Shaping a nanobody against Peptidase B

The target is Peptidase B from Enterobacterales, possibly a single domain of it: MTTETMQITLSHQPADARWGEKALLSTNNDGITIHLTGNGKLGAIQRAARKIDGQGIRQVTLAGEGWGLEQSWAFWQGFRGPKGQRSVEWPQLSADDRQELDRRLKIVDWVRDTINMPAEDLGPEQLRPAPLT

The binder is a nanobody, numbered sequentially along the chain, and it starts as: QVQLQESGGGLVQAGGSLRLSCAASRSLGLINFMNWYRQPPGMQRELVATIDIIGNTDYADSVKGRFTISRDRARNTVYLQMNSLKPEDTGVYYCNANVKWSRRSPIEDYWGQGTQVTVSS

Here is the predicted structure of the unmutated complex.
Amino acid sequence: MTTETMQITLSHQPADARWGEKALLSTNNDGITIHLTGNGKLGAIQRAARKIDGQGIRQVTLAGEGWGLEQSWAFWQGFRGPKGQRSVEWPQLSADDRQELDRRLKIVDWVRDTINMPAEDLGPEQLRPAPLT
Amino acid sequence: QVQLQESGGGLVQAGGSLRLSCAASRSLGLINFMNWYRQPPGMQRELVATIDIIGNTDYADSVKGRFTISRDRARNTVYLQMNSLKPEDTGVYYCNANVKWSRRSPIEDYWGQGTQVTVSS
Repeated sequence: MTTETMQITLSHQPADARWGEKALLSTNNDGITIHLTGNGKLGAIQRAARKIDGQGIRQVTLAGEGWGLEQSWAFWQGFRGPKGQRSVEWPQLSADDRQELDRRLKIVDWVRDTINMPAEDLGPEQLRPAPLT
Repeated sequence: QVQLQESGGGLVQAGGSLRLSCAASRSLGLINFMNWYRQPPGMQRELVATIDIIGNTDYADSVKGRFTISRDRARNTVYLQMNSLKPEDTGVYYCNANVKWSRRSPIEDYWGQGTQVTVSS
């Protein structure tokens, strides 16, 4: 079974002029390119990822150069949604960087799940008798 | 296989508006561009507008500011809103899709049958 993902690359060059030189994203024969031509490149990655998720794209591969720990993390922060399954094929990271990414992913999922749980599931530790039921 | 079906063409007075639709018979592949072409009488088919999978658009200079391409991904449909029509906009309008079903697949072209647009003086 093979599931094809959308390939996401980074570029420090502007998009083709036909799309406007300040365009954040472009589509090409290999997938989608995020154009990092301005300041705040991590924020741009996050905004681009949010737009990609907004188009209903749920399975991606972070491909090509420039995908380090911080860039991969920024992408995830924009790509993750409140609900639904998402899949990211992470770039080749060092063992230490991959471990740190995995640690961040687990922490964010815990916070998100805690915020979204019903109140009775999120109660603080309390000393009270259990009801007879 | 993808089938493309245009609708919305017709006869309209100069200055008027028409909205063309192109329905695809299924969702398109991994990477796609949706395009509108037109063929004026006695002339070659020309690109009018294009939209990519992330919503970027581009237009022929002759229609910028008057025509708007858009898509509804849930309905597998692309639209061309044509405002301030001129007699020179007369022609057969074709929906076209450039599709890659996977990253290693070649680009495949799909064409609709065309819809006539006639703009009278």

Every structure and binding effect here is computed rather than measured.

We begin in the binder's CDR3 loop with Arg103→Tyr. In simulations with the target, this variant is predicted to bind far less favorably than the starting design. The arginine forms a salt bridge with the target's Glu4, hydrogen bonds to Glu4 and Thr5, and rests against Gln7. With tyrosine, no reliable binding pose emerges, which suggests that the starting design leans on that charged, polar network.

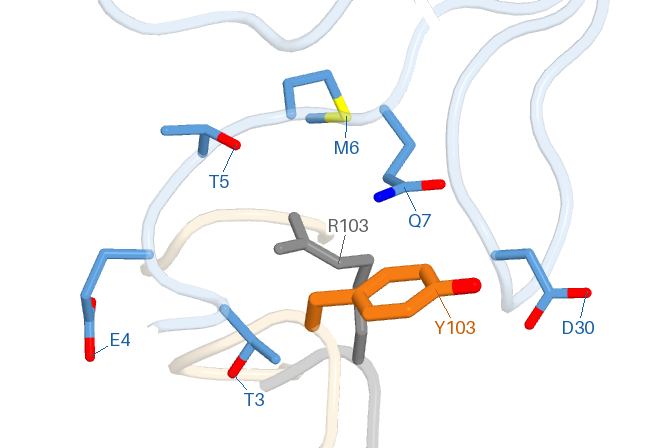
Arg103→Tyr near the target's Glu4, Thr5 and Gln7, with the old side chain in gray, the new one in orange and target residues in blue. In every panel, a dashed line is a polar contact in that particular model; the text counts only contacts that most of the models share.

Next we combine Leu30→Phe and Phe33→Met in CDR1 with Asn56→Thr in CDR2. The predicted verdict is a loss. Phe30 keeps the target's Glu4 and trades Met6 for Thr5 and Asp30. Met33 fails to hold the target's Trp19 and Thr27, both of which the phenylalanine ring touches. Thr56 stays on Trp19 but lacks asparagine's hydrogen bond to the backbone of the target's Leu25. Thinner packing around Trp19 may be to blame, though we cannot single out one change.

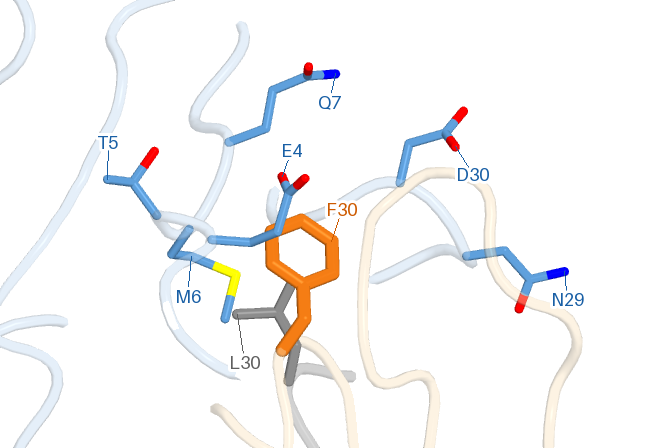
Leu30→Phe beside the target's Glu4, Thr5, Met6 and Asp30.

Now take Phe33→Tyr, Asp52→Ser and Arg103→Val. Predicted binding is far weaker, and the complex has no dependable pose. The original Phe33 and Asp52 both meet the target's Thr27, the aspartate through a hydrogen bond, while valine cannot reproduce the side-chain bonds of Arg103. Two regions of the interface are disturbed together, and either could matter.

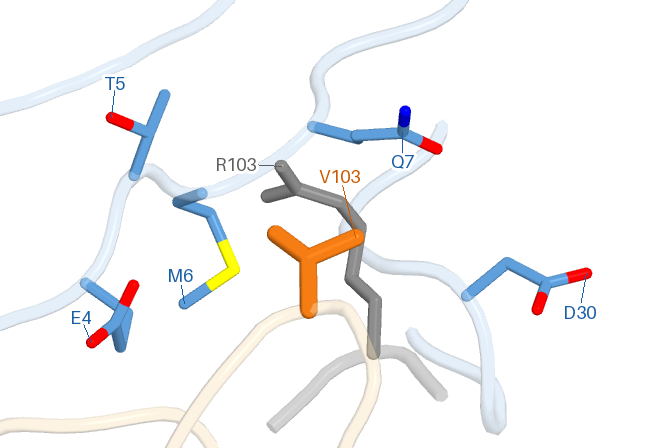
Arg103→Val with the target's Glu4, Thr5 and Gln7.

With Leu30→Tyr, Asp52→His and Ile54→Thr, the simulated variant is expected to bind much less favorably than the starting design. It has no trustworthy pose, so we reason from what is removed. Leu30 lies on the target's Glu4 and Met6, Asp52 bonds to Thr27, and Ile54 covers Leu25, Ser26 and Ile32. A bulky ring at 52 or a polar group at 54 could suit these strands poorly.

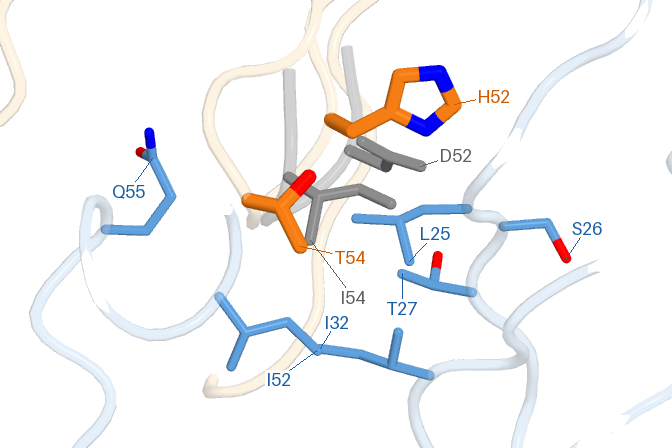
Ile54→Thr and Asp52→His near the target's Leu25, Thr27 and Ile32.

Consider Asp52→Asn alone. The computed verdict is a large loss, again without a settled pose. Asparagine is nearly the same size as aspartate, but it is neutral and replaces an acceptor oxygen with a donor group. The hydrogen bond to the target's Thr27 may need the carboxylate, or the aspartate may help shape the binder's own loop.

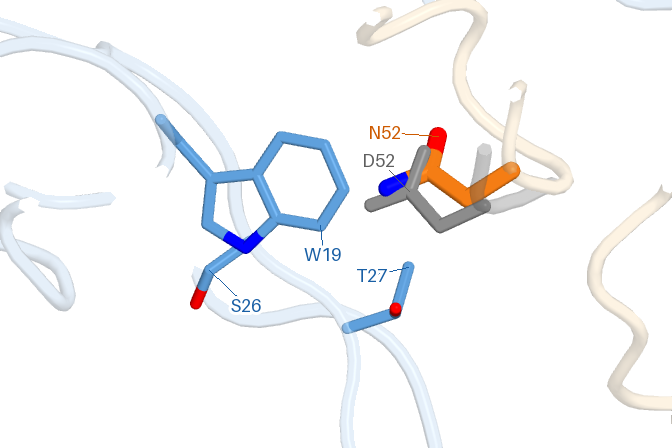
Asp52→Asn beside the target's Trp19, Ser26 and Thr27.

The next design carries Ile31→Trp, Phe33→Tyr and Asn56→Leu. Binding is expected to be much weaker, and no convincing pose appears. Ile31 sits against the target's Met6, Asp30 and Gly31, where tryptophan may be too large. Tyr33 adds a hydroxyl near the target's Trp19 and Thr27, and leucine cannot make Asn56's bond to Leu25. Any of these could contribute.

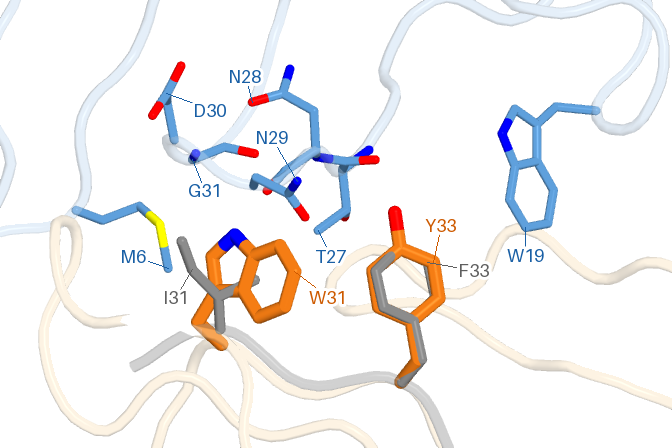
Ile31→Trp and Phe33→Tyr, laid onto the earlier design's pose, near the target's Met6, Trp19, Thr27 and Asp30.

We turn to Ile54→Val, Asp58→Ser and Ser102→Phe. In simulations, this variant is predicted to bind more favorably than the starting design. Valine lets go of the target's Ser26 but keeps the hydrophobic pair Leu25 and Ile32. Ser58 exchanges a salt bridge with the target's Arg18 for a hydrogen bond to its backbone, and stays on Trp19. Phe102 leans on the target's Glu4, which serine only grazes. Meanwhile, the binder's Asp52 gains a bond to the Thr27 backbone, and Arg103 loses its salt bridge. Neither salt bridge seems essential, then. Credit cannot be divided among the changes, and all three carry forward as the best design so far.

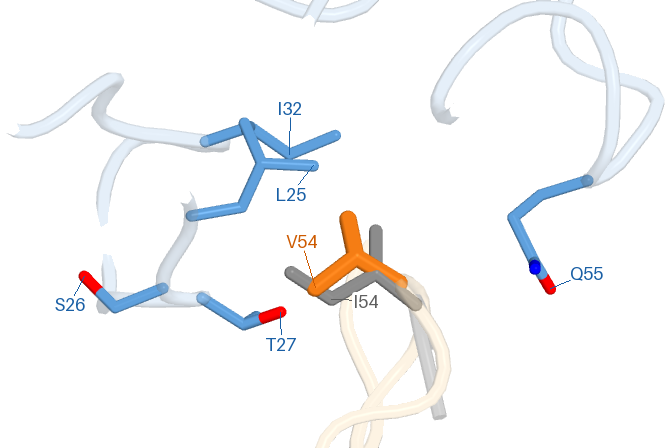
Ile54→Val against the target's Leu25, Ser26 and Ile32.

On that background we make Ser58→Arg. The predicted verdict is a loss. Arginine touches the target's Arg18 and Trp19 but gives up the backbone hydrogen bond. The binder's Thr50 also leaves Trp19, and Asp52 loses its new bond. A long, positive side chain beside the target's own arginine probably unsettles this region, so serine stays.

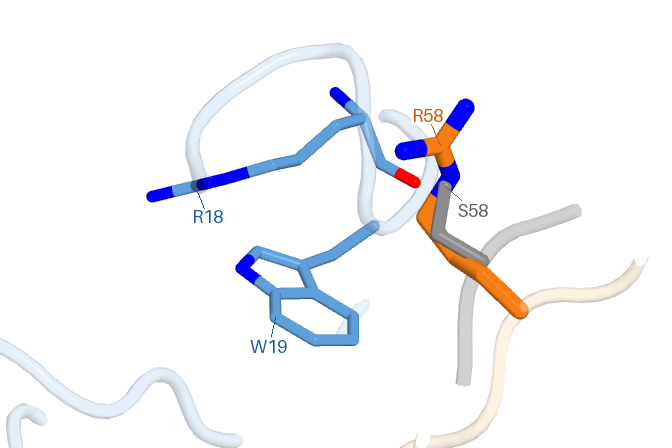
Ser58→Arg next to the target's Arg18 and Trp19.

Now we try Ser58→Asn, Phe102→Ser and Arg103→Tyr. Modelled binding is stronger than for the best design so far. Asn58 keeps the target's Trp19 without serine's bond to Arg18, and Ser102 again hardly reaches Glu4. Tyr103 drops arginine's bond to Glu4, but hydrogen bonds to the backbones of the target's Thr5 and Gln7 and lies against Gln7 and Asp30.

Recall that tyrosine here fared very badly in our first design. The two sequences differ only by Val54 and Asn58, so what suits CDR3 appears to depend on CDR2, perhaps through how the whole binder sits. We continue with Val54, Asn58 and Tyr103.

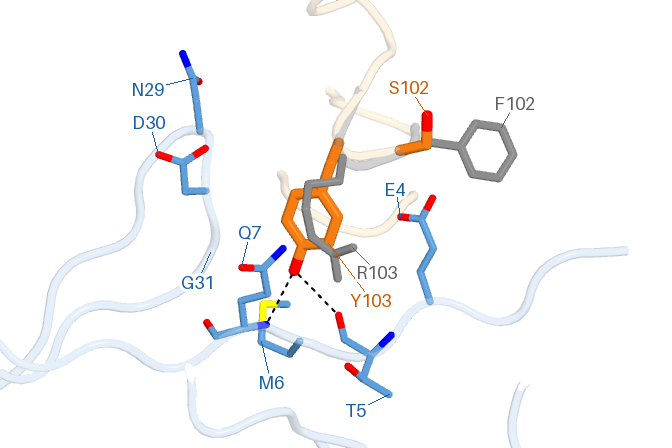
Arg103→Tyr and Phe102→Ser near the target's Glu4, Thr5, Gln7 and Asp30.

Next come Ile31→Thr, Thr50→Ile and Val54→Gln. The simulated variant is predicted to bind far less favorably than the best design so far and finds no reliable pose. Ile31 at this stage touches the target's Asn29, Thr50 touches Trp19, and Val54 covers Leu25 and Ile32. Polar glutamine seems a poor match for that hydrophobic pair, but its effect is not isolated.

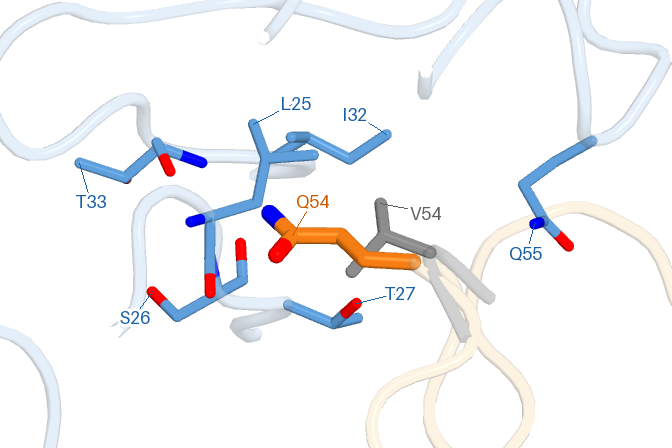
Val54→Gln, laid onto the earlier design's pose, near the target's Leu25 and Ile32.

For Leu30→Val, Phe33→Trp and Asp52→Ala, the computed verdict is a heavy loss, with no clear pose. Valine shortens a side chain that reaches the target's Met6, and tryptophan enlarges the ring against Trp19 and Thr27. Alanine cannot make aspartate's side-chain bonds to Thr27. Since even asparagine was poorly tolerated at 52, that change is a reasonable suspect.

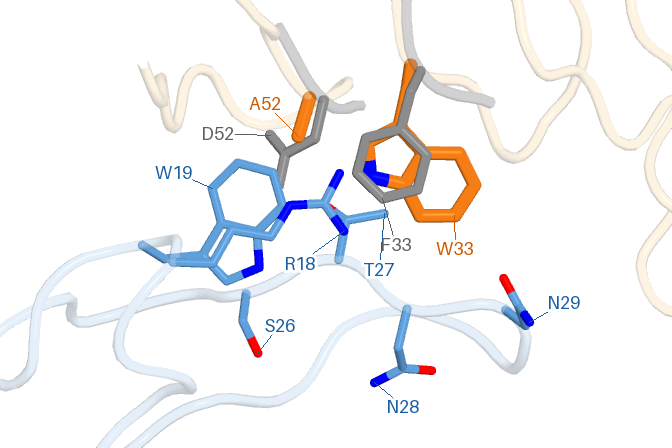
Phe33→Trp and Asp52→Ala near the target's Trp19 and Thr27.

Here is Ile31→Thr by itself. Predicted binding is much weaker. Isoleucine rests on the target's Asn29, whereas the smaller, polar threonine only brushes Met6, Thr27 and Asn28. The binder's Lys100 regains a bond to the Asn29 backbone, but Tyr103 loses its bonds to Thr5 and Gln7. Isoleucine's bulk may help seat the neighboring loop, and this change could account for much of the earlier loss that included it.

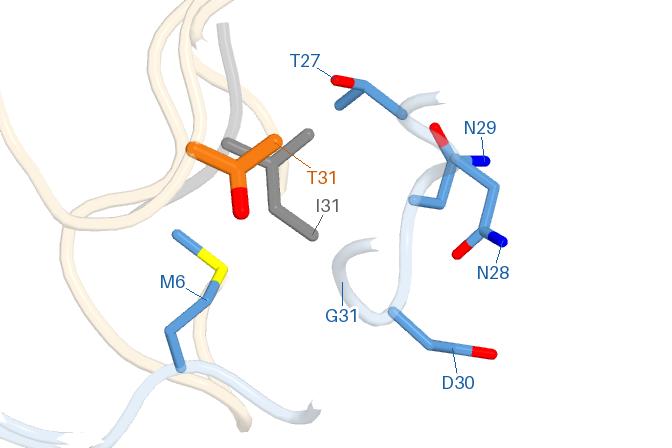
Ile31→Thr among the target's Met6, Thr27, Asn28 and Asn29.

With Phe33→Asn, Asn56→Gln and Asn58→Gln, modelled binding is far less favorable than for the best design so far. Asn33 keeps the target's Trp19 but loses Thr27. Gln56 gives up Trp19 and the Leu25 backbone bond, merely skimming Ala23 and Leu25. Gln58 trades packing on Trp19 for a bond to its backbone. The binder's Asp52 also loosens from Thr27, so the likely cost is a poorer fit around Trp19 and Thr27.

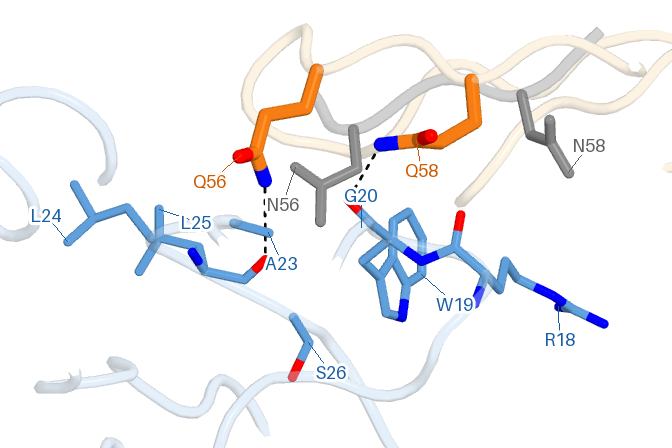
Asn56→Gln and Asn58→Gln near the target's Trp19, Ala23 and Leu25.

Now consider Asn56→Asp. The predicted verdict is a gain. In place of touching the target's Trp19 and bonding to Leu25, the aspartate forms a salt bridge with Lys51 on a target helix, and the pose shifts. The binder's Leu30 backbone now bonds to the target's Gln55, while its Asn35 and Leu47 engage Arg18. Ile31 leaves the target's Asn29, and Asp52 gives up its hydrogen bonds to Thr27. The new charge pair plausibly drives this rearrangement, and we keep Asp56.

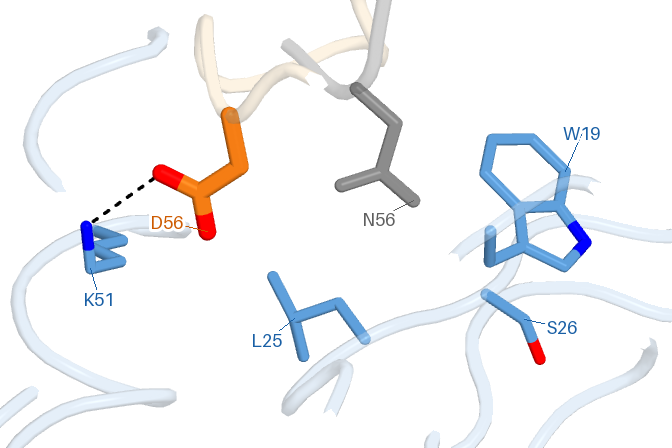
Asn56→Asp with the target's Trp19, Leu25 and Lys51.

We then make Ile53→Gly in CDR2. Binding is predicted to be far weaker, and no dependable pose remains. Isoleucine packs against the target's Ile32. Glycine removes that hydrophobic contact and adds backbone flexibility, either of which could dislodge the loop.

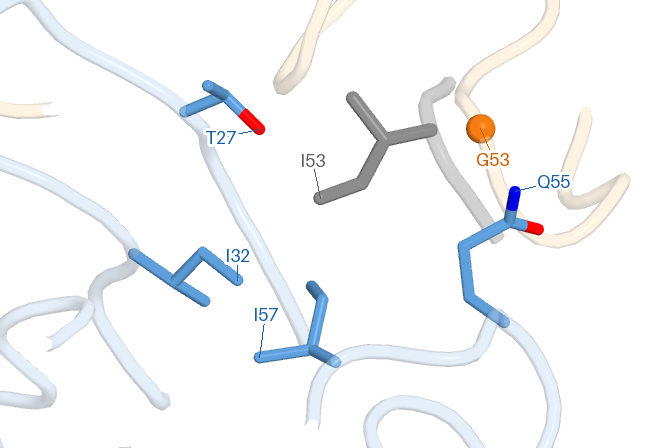
Ile53→Gly, laid onto the earlier design's pose, near the target's Thr27 and Ile32.

The best design overall carries Ile54→Val, Asn56→Asp, Asp58→Asn and Arg103→Tyr. It is predicted to bind far better than the start, with a confidently modelled interface, and its sequence is: QVQLQESGGGLVQAGGSLRLSCAASRSLGLINFMNWYRQPPGMQRELVATIDIVGDTNYADSVKGRFTISRDRARNTVYLQMNSLKPEDTGVYYCNANVKWSYRSPIEDYWGQGTQVTVSS

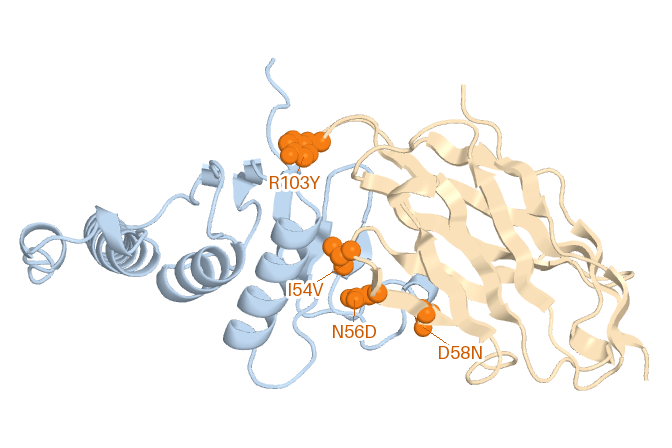
The whole final complex, with the target in pale blue, the binder in pale orange and side chains that differ from the start as orange spheres.

So what does this target want? The predictions favor hydrophobic side chains on its strands, with the binder's Ile31 on Met6, Ile53 on Ile32 and Val54 on Leu25. They favor surrounding the target's Trp19 with the binder's Phe33, Thr50, Asp52 and a short, polar residue at 58, here an asparagine bonding to the backbones of the target's Ala17 and Arg18. Position 56 does best with a negative charge facing the target's Lys51. In CDR3, given the changes in CDR2, Tyr103 lies along the target's Glu4 to Met6 and bonds to Gln59 and the Arg58 backbone, while the binder's Arg104 bonds to Thr5.

The predictions argue against a small, polar residue at 31, glycine at 53 and arginine at 58. They also favor keeping Phe33 and Asp52, although Phe33 was only ever replaced alongside other changes, and both were tested before the pose shifted. As position 103 shows, each preference needs rechecking when the rest of the binder changes.